Designing an antibody Fv against a methyl-accepting chemotaxis protein

The binder covers a mostly helical surface of a methyl-accepting chemotaxis protein from Roseobacteraceae, where hydrophobic side chains lie among acidic ones. All structures and binding effects described here are computed, and none is measured in a laboratory.

Target sequence, possibly a single domain: MTEQRACATDTGLTIERRVSDCQSDAVVLAGMVEAIDLMANEGERFGNAIAAVTIAALDRANKLASDLDSINFKGA

Starting Fv: VH: EVQLQQSGAELVKPGASVKLSCTASGFDLYPGTIHWVKQRPEQGLEWIGRIVHFVDLIKYDPKFQGKATITADTSSNAAYLQLSSLTSEDTAVYFCARSLGYFDYWGQGTLVTVSS VL: DIVLTQSPASLAVSLGQRATISCRASESLDEYQSPGMHWYQQKPGQPPKLLIYRVSNLQSGIPTRFSGSGSRTDFTLTINPVEADDVATYYCQQYSGKSVAFGGGTKLEIK

Predicted complex (target, then binder):
Amino acid sequence: MTEQRACATDTGLTIERRVSDCQSDAVVLAGMVEAIDLMANEGERFGNAIAAVTIAALDRANKLASDLDSINFKGA
Amino acid sequence: EVQLQQSGAELVKPGASVKLSCTASGFDLYPGTIHWVKQRPEQGLEWIGRIVHFVDLIKYDPKFQGKATITADTSSNAAYLQLSSLTSEDTAVYFCARSLGYFDYWGQGTLVTVSS
Amino acid sequence: DIVLTQSPASLAVSLGQRATISCRASESLDEYQSPGMHWYQQKPGQPPKLLIYRVSNLQSGIPTRFSGSGSRTDFTLTINPVEADDVATYYCQQYSGKSVAFGGGTKLEIK
Repeated sequence: MTEQRACATDTGLTIERRVSDCQSDAVVLAGMVEAIDLMANEGERFGNAIAAVTIAALDRANKLASDLDSINFKGA
Repeated sequence: EVQLQQSGAELVKPGASVKLSCTASGFDLYPGTIHWVKQRPEQGLEWIGRIVHFVDLIKYDPKFQGKATITADTSSNAAYLQLSSLTSEDTAVYFCARSLGYFDYWGQGTLVTVSS
Repeated sequence: DIVLTQSPASLAVSLGQRATISCRASESLDEYQSPGMHWYQQKPGQPPKLLIYRVSNLQSGIPTRFSGSGSRTDFTLTINPVEADDVATYYCQQYSGKSVAFGGGTKLEIK
């Protein structure tokens, strides 16, 4: 006997909460971009750190875009 | 509410050291860059230095090299400024500020008074 | 290091009039479209508050009567019209990946 429930992609969060989480993610992304700028002005020794933070920032930007797309403001 | 809360006023003697704290509430501190700024009575703002904690990138104004030490603690969501070998020239209000390319949040400031 | 020179050091303006504060950099800031020139307001006993970032961008929650302009070495903060709440000291700041400097401040009073 197996019960399967459709796992809603929502986490039970309100639109307001989901928007707030996206705002927080945007702040983290901005901090990563500023860090890249600061490291780039500190010399070549930070090349590996810049690459690592750039990849992390790209991943976060893609996740943020996906999260925003999943919030259906228009209804349907 | 989003705030940078700084530690209380300090009255210290010349030659001593003091460690000031700046704690974020309502947001995570360490994605942003944390700066420290000095303001002597009735004078302007002087940049001391900053820390980008998650990459351990610390920079000081040459004027504060050897005077100031900036650290951060992710677990307490706080940054610290230690001032050593205090003199009367160190009497000032010390501000912390968060940066995402510009200083968008400032702490309330901590008054350090160096007096014999 | 970049030195920022603000003028005037103090300014008295009638309510409803225009106040103009100048900030001059000792060397040209980058020719990119968004130099790292920022403006802060500080009232007595309070920390500075961000008004304008990267020359002309108004910070959220700041009234539109504040504006910024300039390029290269010459930057301006404009308050129009001046209101009683604007009594404060105003600081320009150069901040970018390369350097950090503050201007000496301009004290605004109502006459």

Binder residues carry the prefix VH or VL, and unprefixed residues belong to the target. Numbering is sequential along each chain. Each round edits the parent sequence, the best design so far, and is compared with it. Edits carry forward only where stated.

Problem 1. What does glutamate in place of VH Leu100, in CDR-H3, do?

Solution. The design ranks lower. Leucine rests against Val27 and Ala30, while glutamate keeps only Ala30. A charged group probably suits this nonpolar patch poorly.

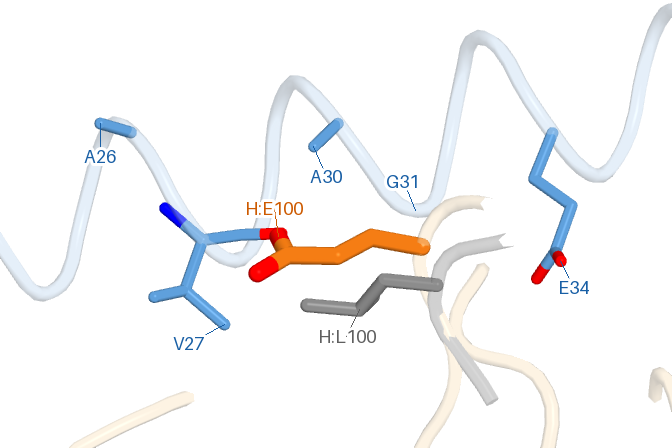
Glutamate in place of VH Leu100 near Val27 and Ala30, with the old side chain gray, the new one orange and target residues blue. Each close-up shows one of several predicted models, with close polar atoms joined by dashes; the discussion ignores those that don't recur across predictions.

Problem 2. How does the Fv fare with asparagine in place of VH Leu57 (CDR-H2) and glycine in place of VH Ser99 (CDR-H3)?

Solution. It is a far poorer predicted binder. In the parent, leucine lies against Leu38, Met39, Glu42 and Phe46, and serine hydrogen-bonds to Glu34. The variant cannot be placed reliably. Losing either the hydrophobic cover or the hydroxyl could be responsible.

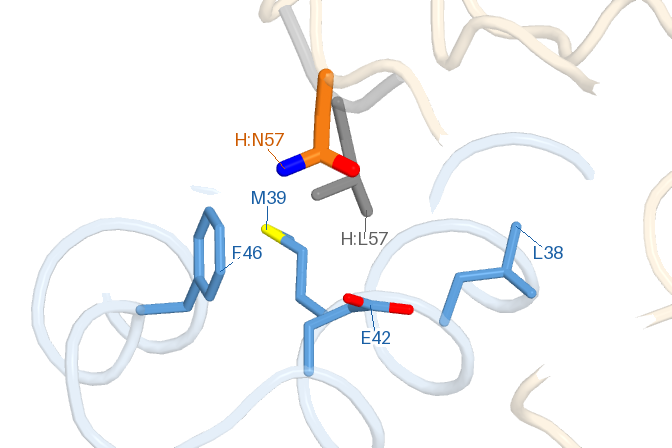
Asparagine in place of VH Leu57, overlaid on the parent's pose beside Leu38, Met39, Glu42 and Phe46.

Problem 3. What follows from tryptophan in place of VH Arg50, in CDR-H2?

Solution. The result is inferior by the score. Arginine's salt bridge to Glu42 gives way to ring packing against Leu38 and Glu42, and VH Leu57 loses Leu38. The bulky ring may compete with its neighbour for space.

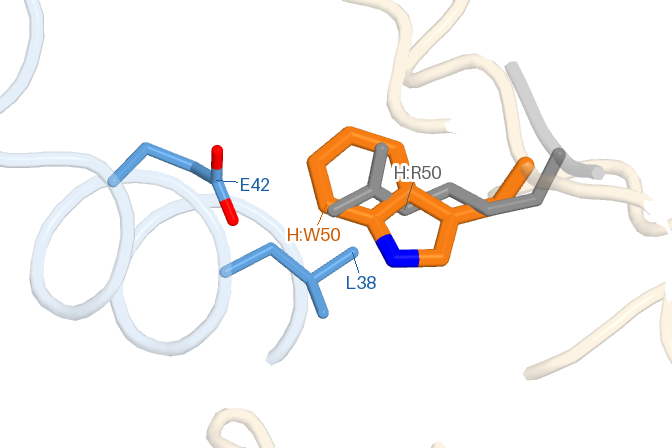
Tryptophan in place of VH Arg50, with Leu38 and Glu42.

Problem 4. What is the effect of asparagine in place of VH Phe54, in CDR-H2?

Solution. This variant ranks lower. Phenylalanine covers Met32, Ala35 and Val53, and a small polar amide is unlikely to replace it there. The new pose is too uncertain to describe.

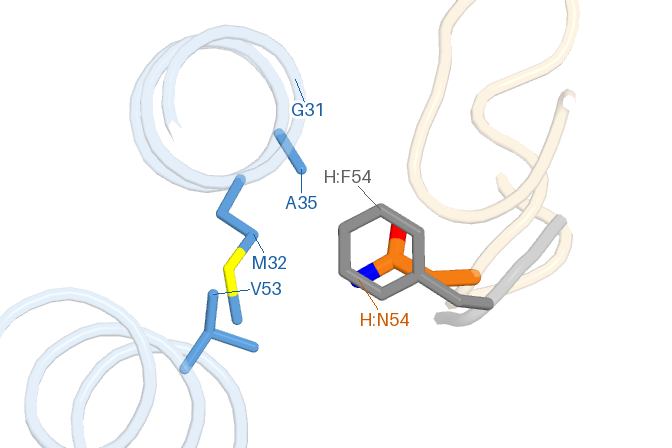
Asparagine in place of VH Phe54, near Met32, Ala35 and Val53.

Problem 5. Does leucine in place of VL Ser96, in CDR-L3, matter?

Solution. It makes a poorer predicted binder. Serine only grazes Asp37 and Leu38, and the variant has no dependable pose, so the contacts leave the drop unexplained.

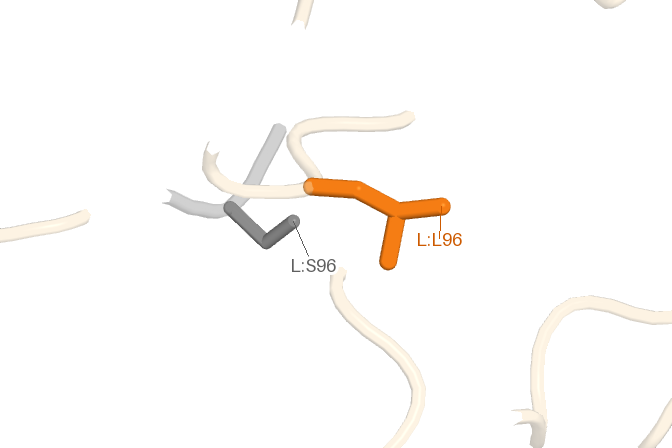
Leucine in place of VL Ser96, with no target residue near enough to draw.

Problem 6. What happens with leucine in place of VL Tyr95, also in CDR-L3?

Solution. The edit leaves the design inferior by the score. Tyrosine hydrogen-bonds to Glu34, whereas leucine makes no consistent contact. The position seems to need both reach and a hydrogen-bond donor.

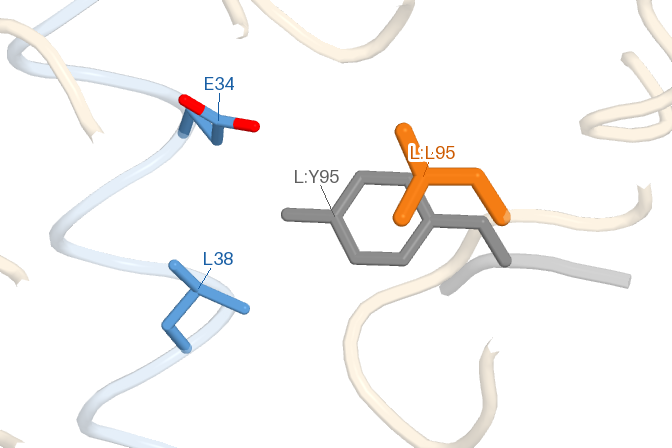
Leucine in place of VL Tyr95, with Glu34 and Leu38.

Problem 7. How does leucine in place of both VH Arg98 (CDR-H3) and VL Lys98 (CDR-L3) compare?

Solution. The pair ranks lower. Before and after, the VH position only brushes Val27 and the VL position Asn41. Elsewhere, VH Val2 gains Val27, VH Val52 gains Leu38, and the VH Leu100 backbone bonds to Glu34. However, VH Thr33 loses its hydrogen bond to Glu34, and VH Arg50 and VH Lys59 lose their salt bridges to Glu42. The effect appears indirect and cannot be assigned to either edit.

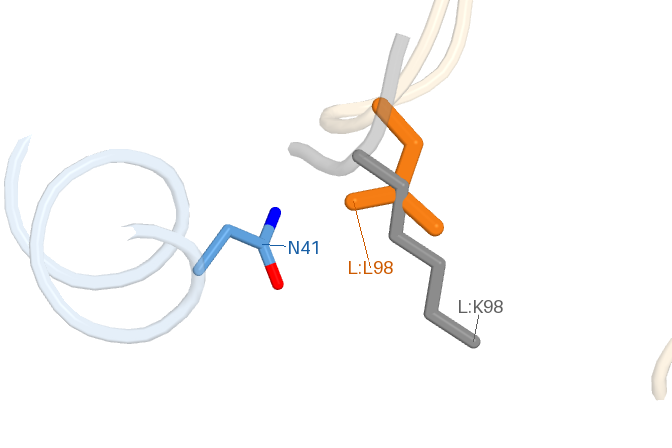
Leucine in place of VL Lys98, beside Asn41.

Problem 8. What comes of threonine in place of VH Ser99 together with arginine in place of VL Lys98?

Solution. A poorer predicted binder results, with no trustworthy pose. Both edits are conservative, but serine's bond to Glu34 may leave little room for an extra methyl. Lysine hardly meets Asn41, though its replacement could also contribute.

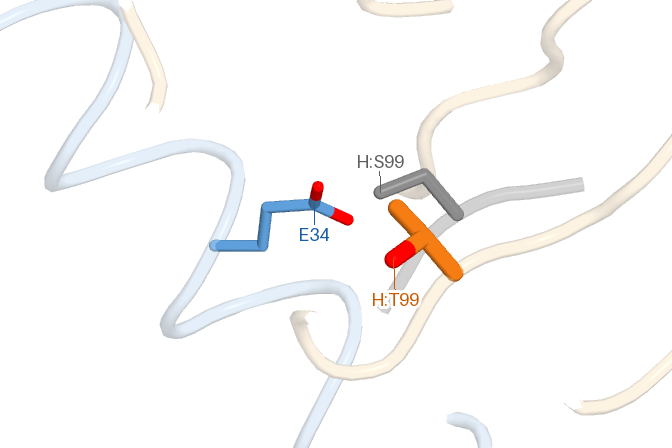
Threonine in place of VH Ser99, beside Glu34.

Problem 9. Where does the design stand with arginine in place of VH Leu57 and glycine in place of VL Ser96?

Solution. It ranks lower. Arginine forms a salt bridge with Glu44 but gives up leucine's packing, while glycine just skims Asp37. VH Phe54 also loses Ala35, and VH Lys59 its bridge to Glu42. The new charge pair probably cannot repay the lost hydrophobic contact, although glycine may share the blame.

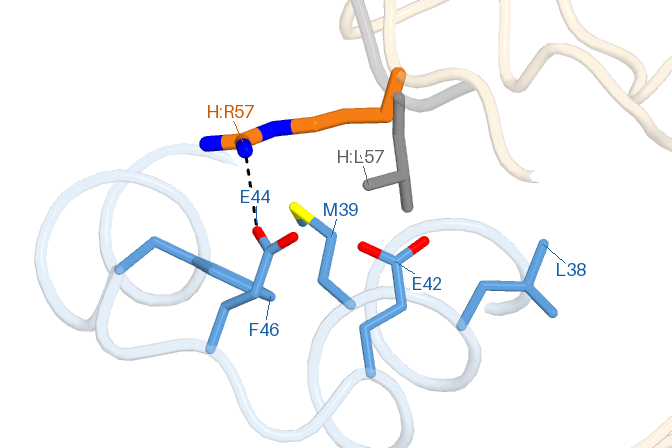
Arginine in place of VH Leu57, with Leu38, Met39, Glu42, Glu44 and Phe46.

Problem 10. What does alanine in place of VL Gly97, in CDR-L3, change?

Solution. The rank is about the same, and the parent stays. The backbone hydrogen bond moves from Asp37 to Asn41, and alanine packs against Leu38 and Asn41. VH Pro31, VH Val52 and VH Val55 gain Met32, Leu38 and Phe46 respectively, while both Glu42 salt bridges and the bond from VH Thr33 to Glu34 disappear. Gains and losses seem to cancel.

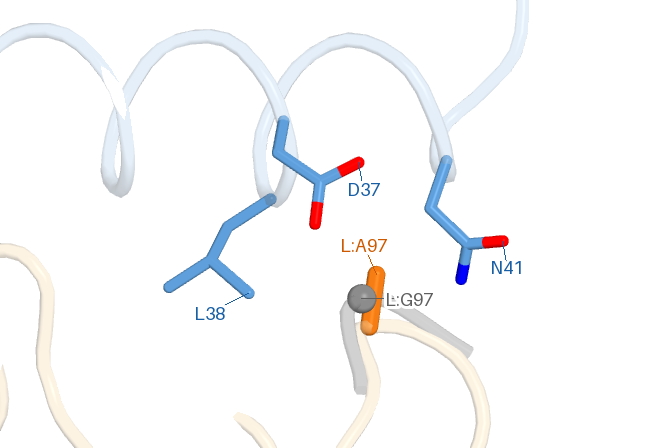
Alanine in place of VL Gly97, with Asp37, Leu38 and Asn41.

Problem 11. And histidine in place of VL Gly97?

Solution. This is level with the parent by the score and is not kept. Histidine hydrogen-bonds to Asp37, as glycine's backbone did, and packs against Asp37, Leu38 and Asn41. VH Pro31 shifts from Val28 to Met32 and Val53, and VH Val52 gains Leu38, but VH Arg50 loses its bridge and VH Phe54 loses Ala35. The site apparently accepts a side chain without rewarding it.

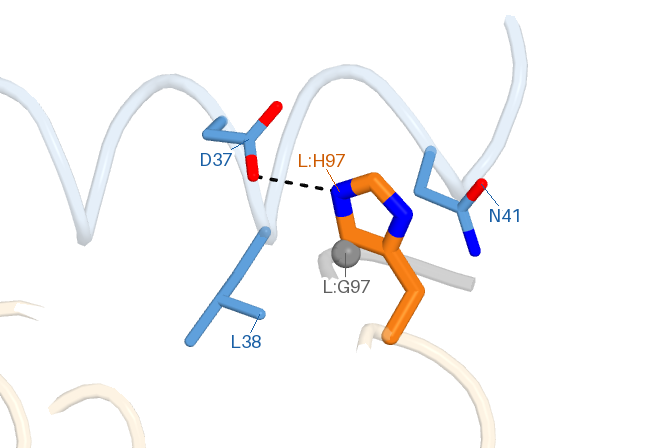
Histidine in place of VL Gly97, with Asp37, Leu38 and Asn41.

Problem 12. What results from valine in place of VH Pro31 (CDR-H1) and glutamate in place of VL Tyr95?

Solution. The combination is inferior by the score. Valine keeps proline's contact with Val28. Glutamate, however, puts a negative charge beside Glu34 where tyrosine donated a hydrogen bond, and VL Gly97 loses its bond to Asp37. Repulsion is the likelier cause, though the edits are not separated.

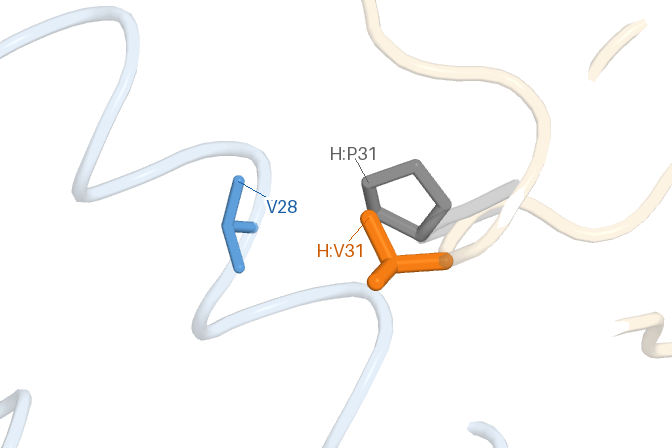
Valine in place of VH Pro31, beside Val28.

Problem 13. How does glycine in place of VH Pro31 fare?

Solution. The Fv becomes a poorer predicted binder. Proline packs against Val28, whereas glycine makes only glancing contact with Val27, Val28 and Gly31. Lost nonpolar surface and a looser loop could both matter.

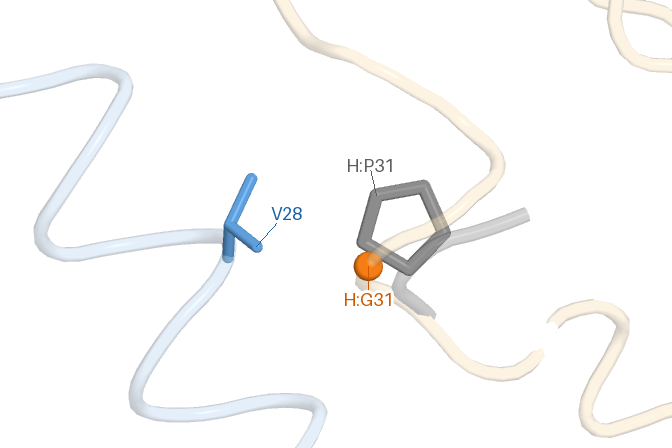
Glycine in place of VH Pro31, beside Val28.

Problem 14. What does isoleucine in place of VH Thr33, in CDR-H1, bring?

Solution. It ranks lower. The hydrogen bond to Glu34 is exchanged for packing against Glu34, Ala35 and Leu38. VH Pro31, VH Val52 and VH Phe54 add hydrophobic contacts, but both Glu42 salt bridges go. Round 10 tolerates the same polar losses, so the trouble may be a nonpolar group pressed against the carboxylate of Glu34.

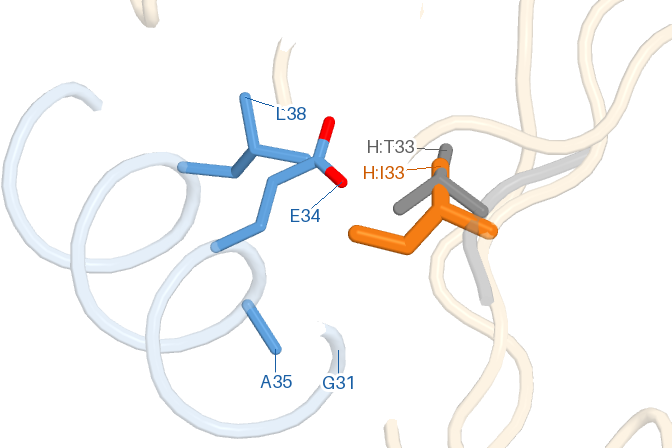
Isoleucine in place of VH Thr33, with Glu34, Ala35 and Leu38.

Problem 15. What about phenylalanine in place of VH Leu57 with leucine in place of VL Pro35 (CDR-L1)?

Solution. The design is a better predicted binder and becomes the parent sequence with both edits. Phenylalanine keeps leucine's partners, Leu38, Met39, Glu42 and Phe46, and may cover them more fully. Neither residue at VL position 35 touches the target consistently, yet VL Tyr32 now packs against Asp37 and hydrogen-bonds to Asp37 and Asn41, perhaps because removing proline lets the loop shift. VH Arg50 loses its salt bridge. Neither edit can be credited alone.

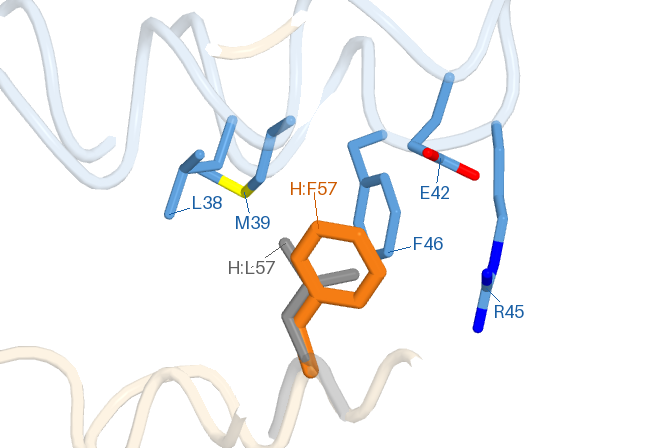
Phenylalanine in place of VH Leu57, with Leu38, Met39, Glu42 and Phe46.

Problem 16. What is the effect of isoleucine in place of VH Gly32, in CDR-H1?

Solution. The variant is superior by the score and becomes the parent sequence. Glycine has no lasting contact, while isoleucine reaches Val27. VH Leu100 also gains packing against Val27 relative to the parent, as does VL Tyr95 against Glu34. The branched side chain plausibly fills a gap over this hydrophobic patch.

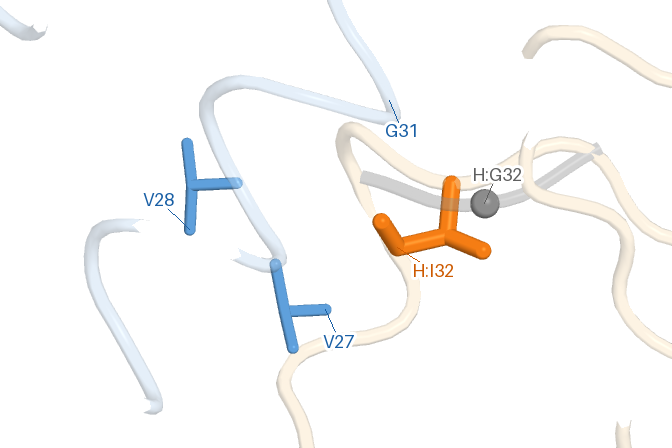
Isoleucine in place of VH Gly32, with Val27, Val28 and Gly31.

Problem 17. How does isoleucine in place of VH Arg98 compare?

Solution. It ranks far lower. Arginine's faint contact with Val27 vanishes, and in CDR-H2, VH Val52 loses Ala35 and VH Phe54 loses Met32. Arginine at the base of CDR-H3 often supports the loop's shape, and such a role would also fit the drop in round 7.

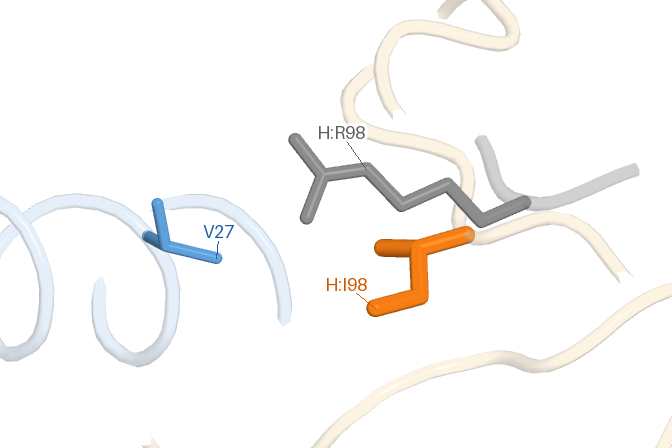
Isoleucine in place of VH Arg98, near Val27.

The best design comes from round 16 and carries VH Ile32, VH Phe57 and VL Leu35. It ranks far higher than the starting Fv, and its interface is predicted with confidence.

Final Fv: VH: EVQLQQSGAELVKPGASVKLSCTASGFDLYPITIHWVKQRPEQGLEWIGRIVHFVDFIKYDPKFQGKATITADTSSNAAYLQLSSLTSEDTAVYFCARSLGYFDYWGQGTLVTVSS VL: DIVLTQSPASLAVSLGQRATISCRASESLDEYQSLGMHWYQQKPGQPPKLLIYRVSNLQSGIPTRFSGSGSRTDFTLTINPVEADDVATYYCQQYSGKSVAFGGGTKLEIK

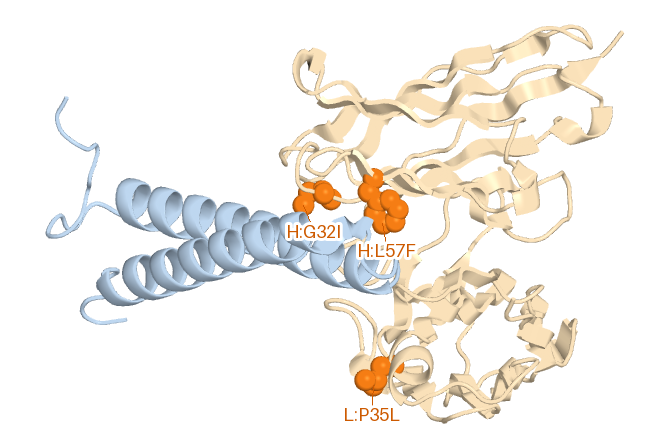
The whole final complex, with the target pale blue, the binder pale orange and side chains that differ from the start as orange spheres.

The predictions favor hydrophobic cover on either side of a polar centre. VH Pro31, VH Ile32 and VH Leu100 cover Val27, Val28 and Ala30. VH Phe54 covers Met32, Ala35 and Val53, and VH Phe57 covers Leu38, Met39 and Phe46. Between them, Glu34 favors hydrogen-bond donors: VH Thr33, VH Ser99, VL Tyr95 and the VH Gly101 backbone. VL Tyr32 adds bonds to Asp37 and Asn41. VH Lys59 pairs with Glu42, although salt bridges there appear negotiable, and VL position 97 tolerates substitution.

The predictions disfavor polar or charged side chains on the hydrophobic patches, nonpolar or acidic replacements for the donors around Glu34, tryptophan at VH position 50 and leucine at VL position 96. They also favor keeping VH Arg98, however little of the target it touches.